Student: The target is a PqqD family peptide modification chaperone from Metabacillus, possibly just one domain: MINKKPVLDYLINIKKAGKDTYLIRGRESWVLNDVAEEVCMLATGKNTVGEMSKLISTKFNEKENVVQDDIKDLLLYFERENIIKF

The starting nanobody is: DVQLVESGGGLVHPGGSLRLSCAASGRTYRILLIGWFRQAPGKDREFVAAIIWRSDTTYYADSVQGRFTISRDNDKNSVYLQMNSLKPEDTAVYYCAALPSVKVSLKPEDYDYWGRGTQVTVSS

The two are predicted to dock like this:
């Protein structure tokens, strides 16, 4: 997974409403937590999971391997929901 | 990981007020919702109130709507439950819980992180 370059599915729309960020696909929606928002912003097909882990761990002042595990779990969920593609 | 510590429970007369606090620490960047659940003796844990960790969006059980207010401080490290107009039926152990998800849920079985609970007793 670490060398893959995830991309948001083209049917996913990102919408901000107040302080909340949503992913919208038709009638489905998800509310992003802090790490999920960062992952979605970097899921452009141009960043590896390893690169995401480094950037996001720096932003949260956390160990890269800890953040990488959290990102991997999130990306597996997003893939199952067809939110992202590798 | 995520640790949650409740405080503020106690004994109060009917019609009184209490304020519960939940201090969160650890990997809080994973949290979508912080919520309060309660469990009376012999009953299942039930939803009371929840707030989206990053925002002011709140959820309340019908039984507490208008009496309880959930809020968070500006630094996002603590969540509060202001309980007004307390009734004997509100007597329970109150638990703070956190949902590390991207999908809103008010079901206790979906929450991964739990505090130890704080007793609230409403009695004459």
């Amino acid at each position: 997974m670490i060398n893959k370059k995830p991309v948001l599915d083209y049917l996913i729309n990102i919408k901000k409403a107040g302080k909340d960020t949503y992913l919208i696909r038709g009638r489905e929606s998800w509310v992003l937590n802090d790490v999920a928002e960062e992952v979605c912003m970097l899921a452009t097909g141009k960043n590896t999971v390893g690169e995401m882990s480094k950037l996001i761990s720096t932003k949260f002042n956390e160990k890269e391997n800890v953040v990488q595990d959290d990102i991997k779990d999130l990306l597996l969920y997003f893939e199952r929901e067809n939110i992202i593609k590798f | 990981d995520v640790q949650l510590v409740e405080s503020g429970g106690g004994l109060v007369h009917p019609g009184g007020s209490l304020r519960l606090s939940c201090a969160a620490s650890g990997r809080t960047y994973r949290i979508l919702l912080i919520g309060w659940f309660r469990q009376a003796p012999g009953k299942d844990r039930e939803f009371v109130a929840a707030i989206i960790w990053r925002s002011d969006t709140t959820y309340y059980a019908d039984s507490v709507q208008g009496r309880f207010t959930i809020s968070r401080d500006n630094d996002k490290n603590s969540v509060y439950l202001q309980m007004n107009s307390l009734k004997p039926e509100d007597t329970a152990v109150y638990y703070c819980a956190a949902l590390p998800s991207v999908k809103v849920s008010l079901k206790p079985e979906d929450y991964d992180y739990w505090g130890r609970g704080t007793q609230v007793t409403v009695s004459s």

Tutor: However plausible, the structures and binding effects here are all computed, not measured.

Student: Numbering each chain sequentially, what do the nanobody mutations p.Ile52Asn and p.Arg54Val do together in CDR2?

Tutor: Ile52 grazes target Asp20 and Val31. Arg54 forms salt bridges with target Asp34 and Glu37 and hydrogen bonds to the Leu32 and Asn33 backbone. Predicted binding is weaker. Asn52 remains marginal, Val54 only brushes Asp34, and backbone bonds from binder Tyr29 and Ser101 disappear. Losing the arginine probably matters, though neither mutation is isolated.

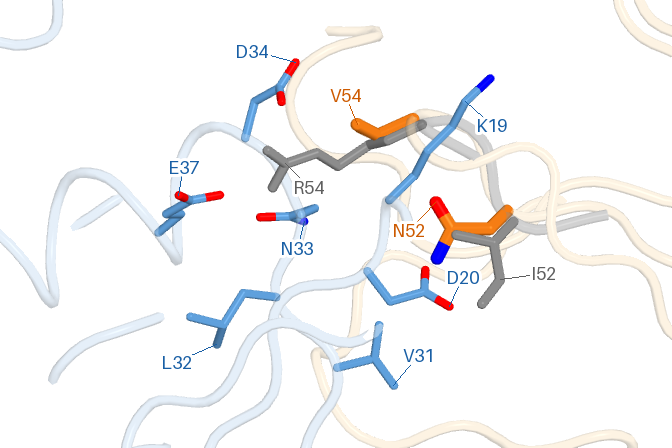
Mutations p.Ile52Asn and p.Arg54Val near target Asp20, Val31, Asp34 and Glu37, with old side chains gray, new ones orange and target residues blue. In every panel, a dashed line is a polar contact in that particular model; the text goes by what most predictions agree on, which may be fewer bonds.

Student: What about p.Pro100Val in CDR3?

Tutor: Pro100 has no steady target contact. The variant is inferior by the score. Valine makes none either, but neighboring Ser101 loses its bond to target Asn33, so the loop's shape may change.

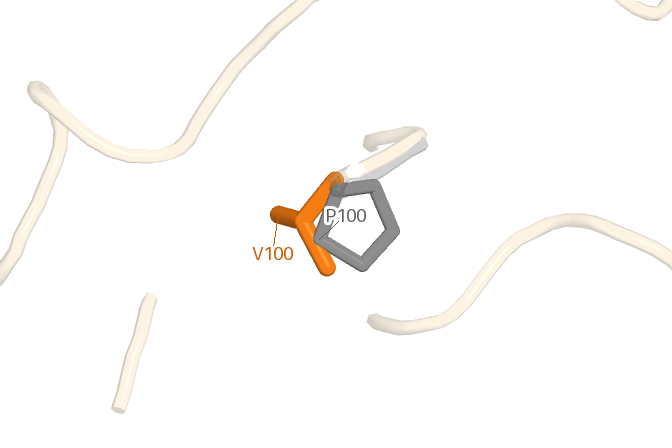
Mutation p.Pro100Val, with no target residue close enough to draw.

Student: And p.Arg54Thr with p.Val104Gly?

Tutor: Arg54 holds those two target carboxylates, while Val104 in CDR3 skims target Val31. Predicted binding is much weaker, and no reliable pose emerges. Threonine cannot replace the salt bridges, and glycine may also loosen CDR3.

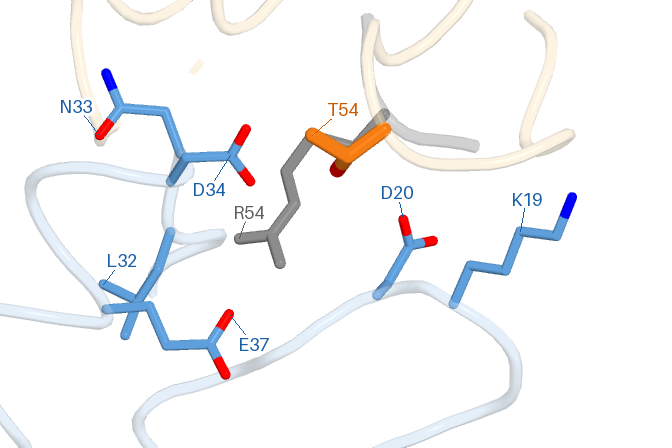
Mutation p.Arg54Thr near target Asn33, Asp34 and Glu37.

Student: How does p.Tyr29Arg fare in CDR1?

Tutor: Tyr29 rests against target Val35, Phe60, Glu62 and Asp70, hydrogen bonds to Asp70, and pairs backbones with Asp34 and Val35. Predicted binding weakens. Arginine gains a salt bridge to Glu62 and still touches Phe60, but loses Val35 and Asp70. The new charge apparently cannot compensate.

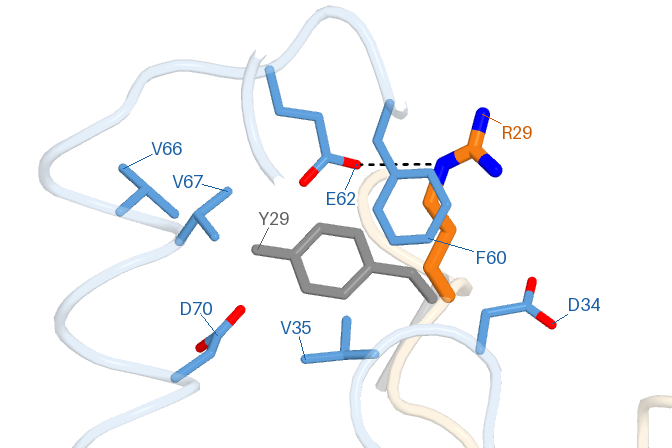
Mutation p.Tyr29Arg among target Val35, Phe60, Glu62 and Asp70.

Student: Suppose we combine p.Tyr29Val and p.Ser101Thr?

Tutor: Tyr29 occupies that same site, and Ser101 makes a backbone hydrogen bond with target Asn33. This variant is far inferior by the score, with no dependable placement. Valine lacks tyrosine's reach and hydroxyl, and threonine might crowd CDR3; either could be responsible.

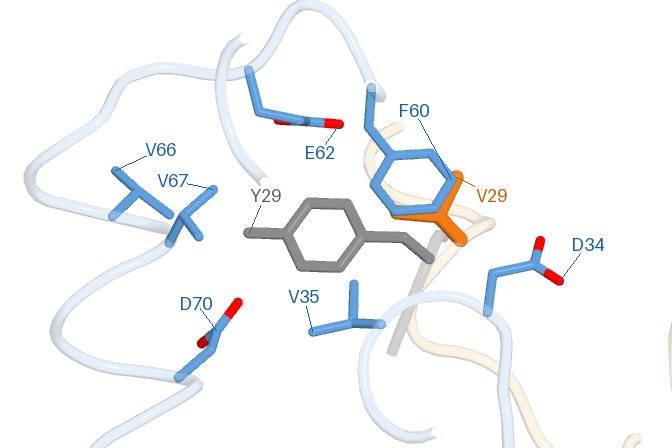
Mutation p.Tyr29Val near target Val35, Phe60 and Asp70.

Student: What happens with p.Tyr29Phe?

Tutor: This keeps the ring lying against target Phe60 and removes the hydroxyl that bonds to Asp70. Predicted binding is far weaker, and the pose becomes uncertain. With only an oxygen removed, that hydrogen bond looks important.

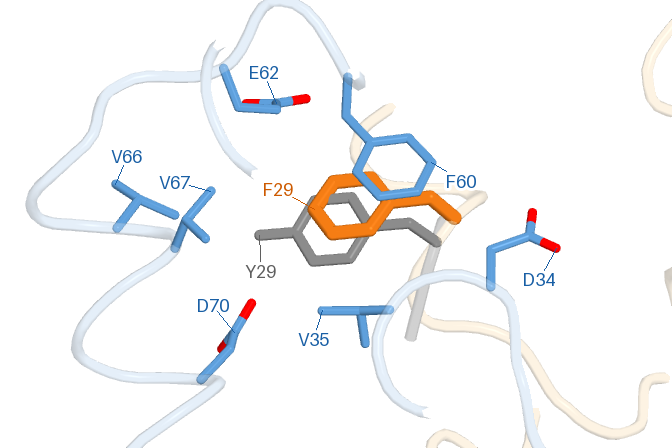
Mutation p.Tyr29Phe near target Phe60 and Asp70.

Student: And p.Arg27Asn, also in CDR1?

Tutor: Arg27 lies against target Val66 and forms a salt bridge with Asp70. By the score, the variant is greatly inferior. Asparagine only grazes target Glu62, Val66 and Asp70, suggesting that the position needs length and positive charge.

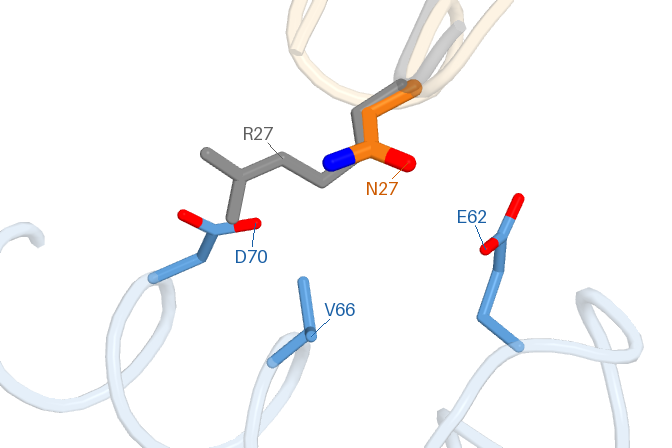
Mutation p.Arg27Asn near target Glu62, Val66 and Asp70.

Student: What does p.Lys103Arg do in CDR3?

Tutor: Lys103 hydrogen bonds to the backbone of target Ser29. Predicted binding comes out weaker. Arginine keeps that bond and adds contact with target Trp30, while binder Tyr29 loses contact with Glu62. These small changes offer no clear explanation.

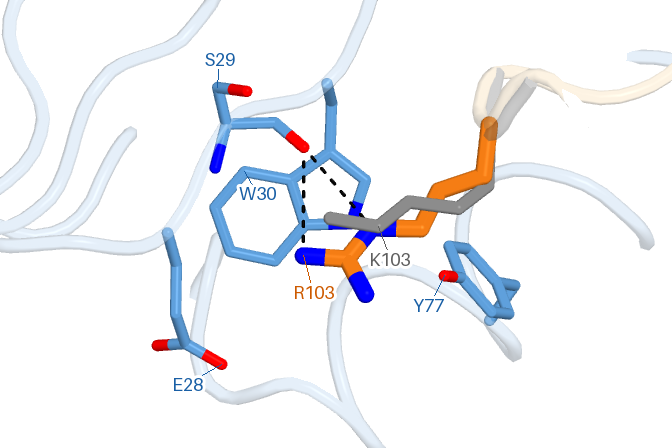
Mutation p.Lys103Arg beside target Ser29 and Trp30.

Student: And next door, p.Val102Trp?

Tutor: Val102 nestles against target Trp30, Leu32 and Tyr77 and pairs backbones with Val31. Predicted binding is much weaker. Tryptophan touches target Leu74 and Tyr77, but the pairing goes, as do bonds from binder Arg54 and Ser101 to Asn33. Its bulk probably pushes the loop off the target's strand.

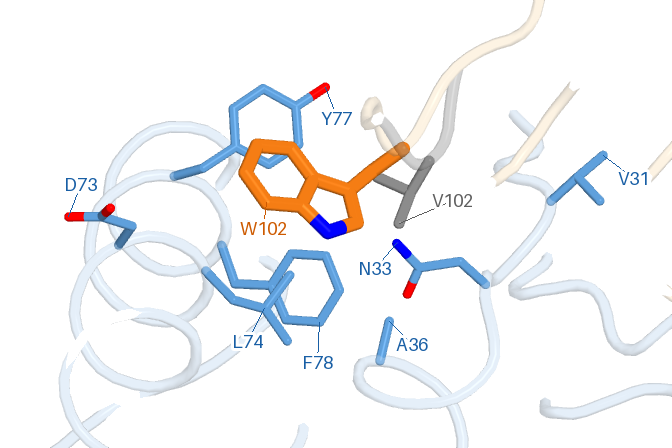
Mutation p.Val102Trp near target Val31, Leu74 and Tyr77.

Student: How about p.Ile31His in CDR1 with p.Ile52Leu in CDR2?

Tutor: Ile31 brushes target Asn33, and Ile52 skims Asp20 and Val31. Predicted binding is stronger, so this variant becomes the running best. Both replacements touch just as lightly, while binder Tyr29 gains contact with target Val67. The loops may settle better, but neither mutation can be credited alone.

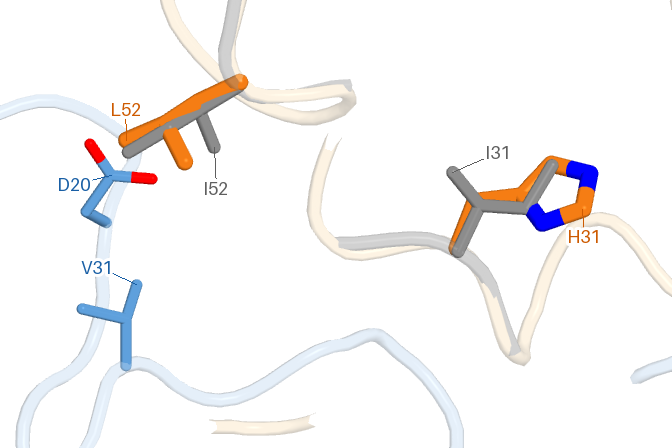
Mutations p.Ile31His and p.Ile52Leu, with target Asp20 and Val31.

Student: On that design, what about p.Tyr29Arg with p.Arg30Ser?

Tutor: Both original residues engage target Asp70, Tyr29 by hydrogen bond and Arg30 by salt bridge; Arg30 also makes a backbone bond with Asn33. The variant is far inferior by the score and has no trustworthy pose. Removing two partners of Asp70 together is a plausible cause.

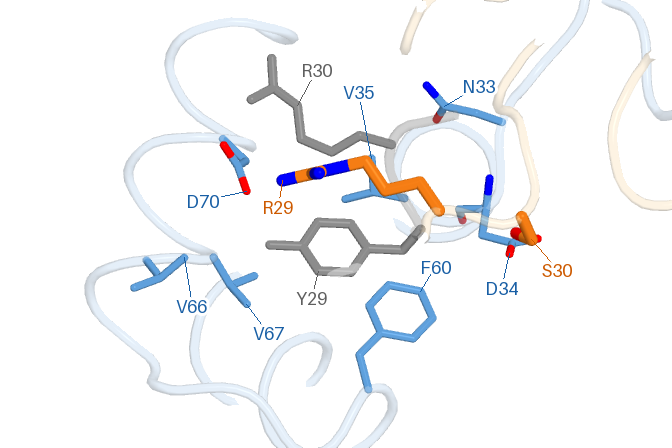
Mutations p.Tyr29Arg and p.Arg30Ser, overlaid on the earlier pose near target Asn33, Phe60 and Asp70.

Student: And p.Ser101Gly?

Tutor: Ser101 bonds to target Asn33 through the backbone. Predicted binding strengthens, and the running best now includes Gly101. The bond survives, and binder Val102 gains packing against target Val31 and Phe78. Dropping the side chain may let the loop sit closer.

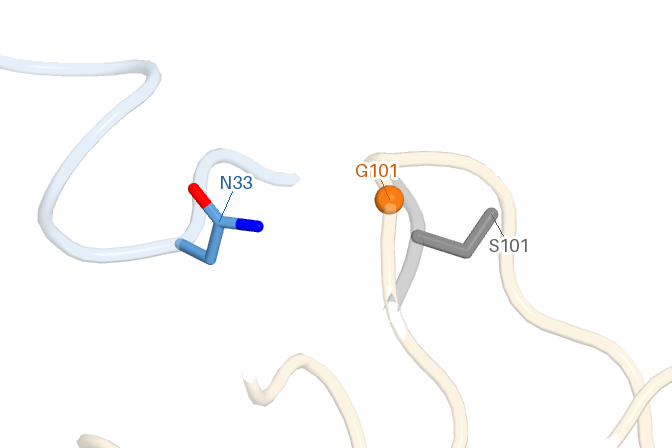
Mutation p.Ser101Gly beside target Asn33.

Student: What comes of p.Thr57Lys in CDR2?

Tutor: In the running best, Thr57 only brushes target Asp20. Predicted binding is far weaker, with no reliable pose. Lysine might seem to suit an aspartate, but perhaps it is too long here; the contacts leave the cause open.

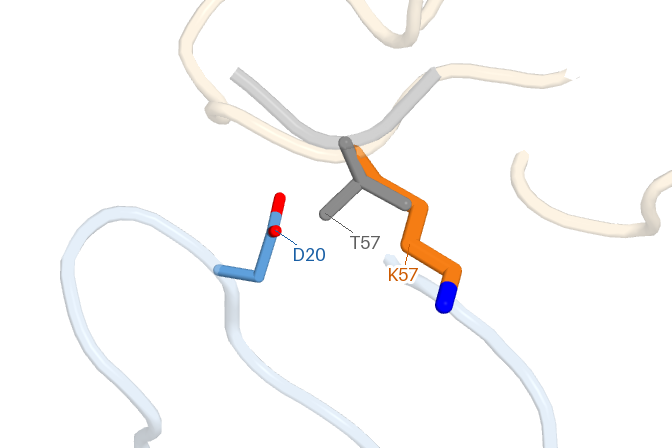
Mutation p.Thr57Lys, overlaid on the earlier pose near target Asp20.

Student: And its neighbor, p.Asp56Gly?

Tutor: Asp56 makes no lasting target contact. Predicted binding is essentially unchanged, and the running best keeps aspartate. Glycine makes no contact either, so this side chain seems to contribute little.

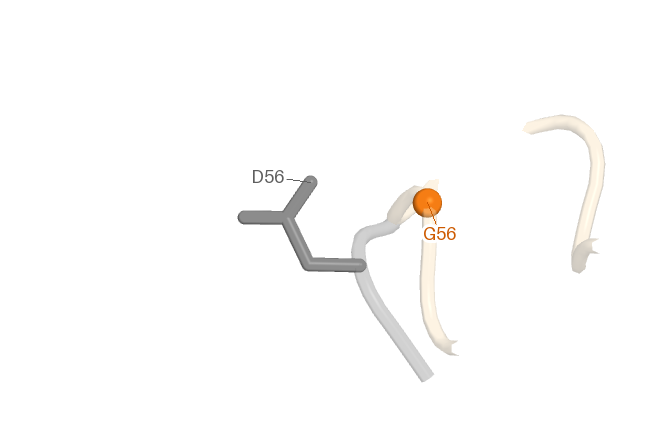
Mutation p.Asp56Gly, with no target residue within drawing range.

Student: How does p.Tyr29Phe behave in this background?

Tutor: Tyr29 still bonds to target Asp70, and its packing now includes Val67. The variant is greatly inferior by the score, again without a credible pose. Two backgrounds now point to a need for the hydroxyl.

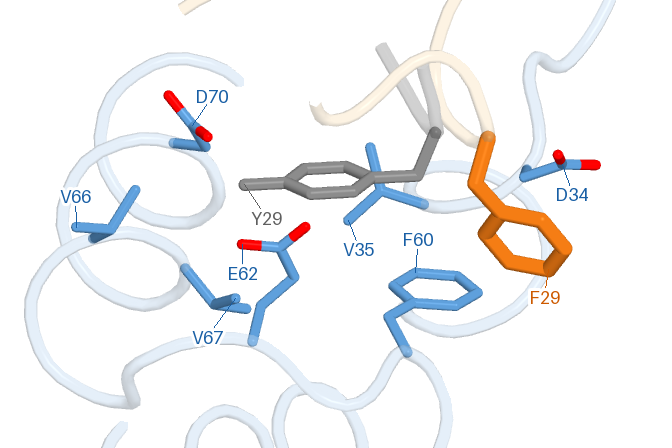
Mutation p.Tyr29Phe, overlaid on the earlier pose near target Phe60, Val67 and Asp70.

Student: And p.Pro100Val in this background?

Tutor: Pro100 still has no steady contact with the target. This time predicted binding is stronger, and Val100 joins the running best. Valine adds no contact to explain the reversal. Perhaps it suits the loop beside Gly101 better than beside serine, although positions 31 and 52 have changed too.

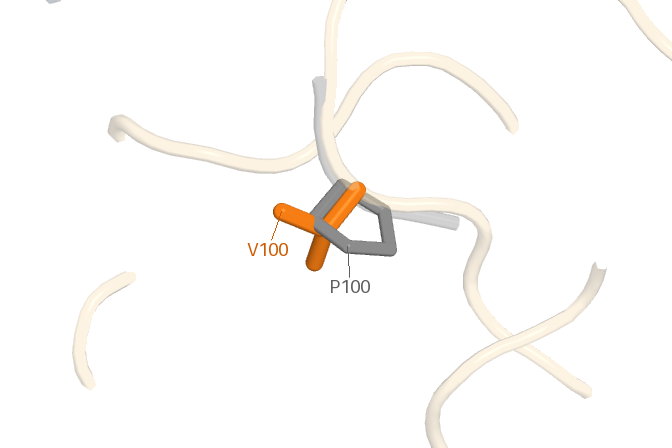
Mutation p.Pro100Val, with no target residue near enough to show.

Student: What about p.Ser55Ala in CDR2?

Tutor: Ser55 hydrogen bonds to target Asp20. Predicted binding is much weaker. The pose shifts: alanine lies against target Asn33, binder Arg27 reaches Asp69 and Asp73, and binder Tyr29 loses its bonds to Asp34, Val35 and Asp70. The serine hydroxyl seems to help position the whole nanobody.

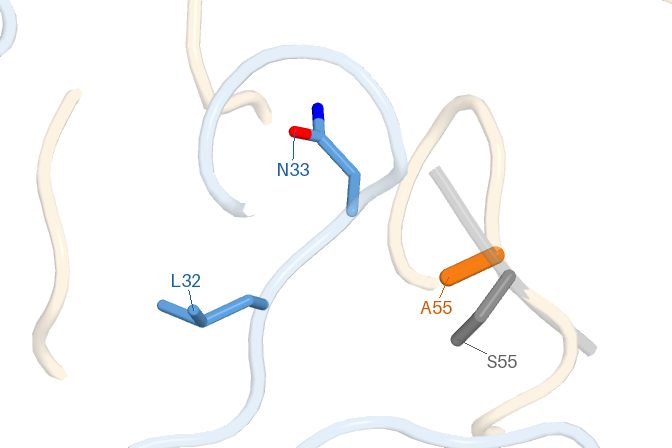
Mutation p.Ser55Ala near target Leu32 and Asn33, with the old binder overlaid on the new pose.

Student: And p.Arg54Gly?

Tutor: Arg54 still bridges to target Asp34 and Glu37 and bonds to the Leu32 and Asn33 backbone. The score puts this variant far below the running best, and its placement is uncertain. Glycine offers none of those side-chain interactions, and this lone mutation supports arginine's importance, though added flexibility could contribute.

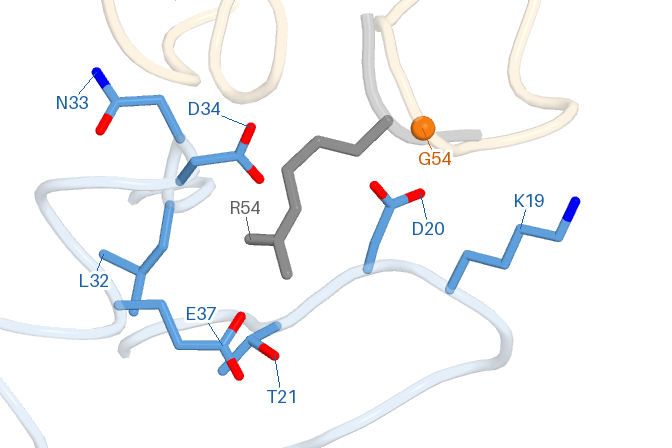
Mutation p.Arg54Gly, overlaid on the earlier pose near target Leu32, Asn33, Asp34 and Glu37.

Student: What does p.Leu52Arg do?

Tutor: Leu52 now packs against target Val31. Predicted binding is far weaker, and no convincing pose forms. A long, charged side chain probably fits poorly against that nonpolar residue, despite target Asp20 nearby.

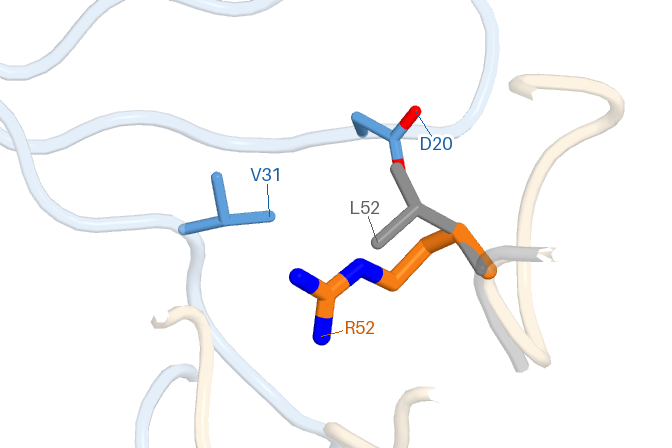
Mutation p.Leu52Arg, overlaid on the earlier pose near target Asp20 and Val31.

Student: Which design is best overall?

Tutor: The one carrying p.Ile31His, p.Ile52Leu, p.Pro100Val and p.Ser101Gly. Its modelled interface is confident, and its predicted binding is much stronger than the starting nanobody's.

Its sequence is: DVQLVESGGGLVHPGGSLRLSCAASGRTYRHLLIGWFRQAPGKDREFVAAILWRSDTTYYADSVQGRFTISRDNDKNSVYLQMNSLKPEDTAVYYCAALVGVKVSLKPEDYDYWGRGTQVTVSS

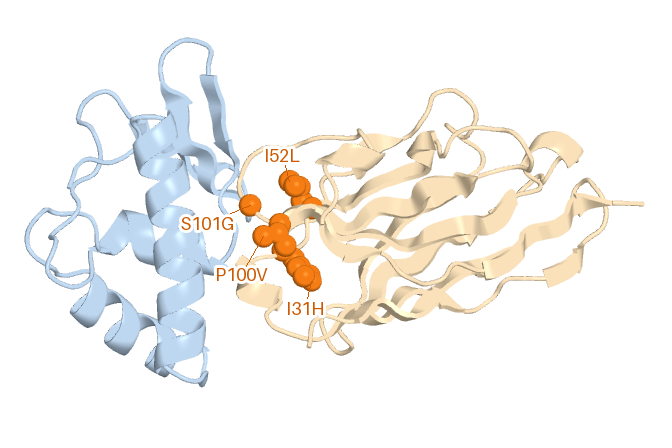
The final complex, with the target pale blue, the binder pale orange and side chains differing from the start as orange spheres.

Student: So what does this target want from a binder?

Tutor: The predictions favor positive charges and hydroxyls placed against its acidic residues. In CDR1, keep Arg27 and Tyr29 for target Asp70, with the tyrosine ring against Val35 and Phe60. Binder Arg30 also touches Asp70, but is never changed alone. In CDR2, keep Arg54 for target Asp34 and Glu37, Ser55 for Asp20, and a nonpolar residue such as Leu52 against Val31.

In CDR3, they favor compact Val102, pairing with the target's strand at Val31 and packing among Trp30, Leu32, Tyr77 and Phe78, flanked by Gly101 and Lys103. Val100 is favored only in the later background, so the gains seem to come from adjusting residues around the main contacts.

They argue against removing the hydroxyls at binder positions 29 and 55, shortening the arginines at 27 and 54, putting a bulky ring at 102, or adding long, positive side chains at 52 or 57 merely because a target aspartate is close.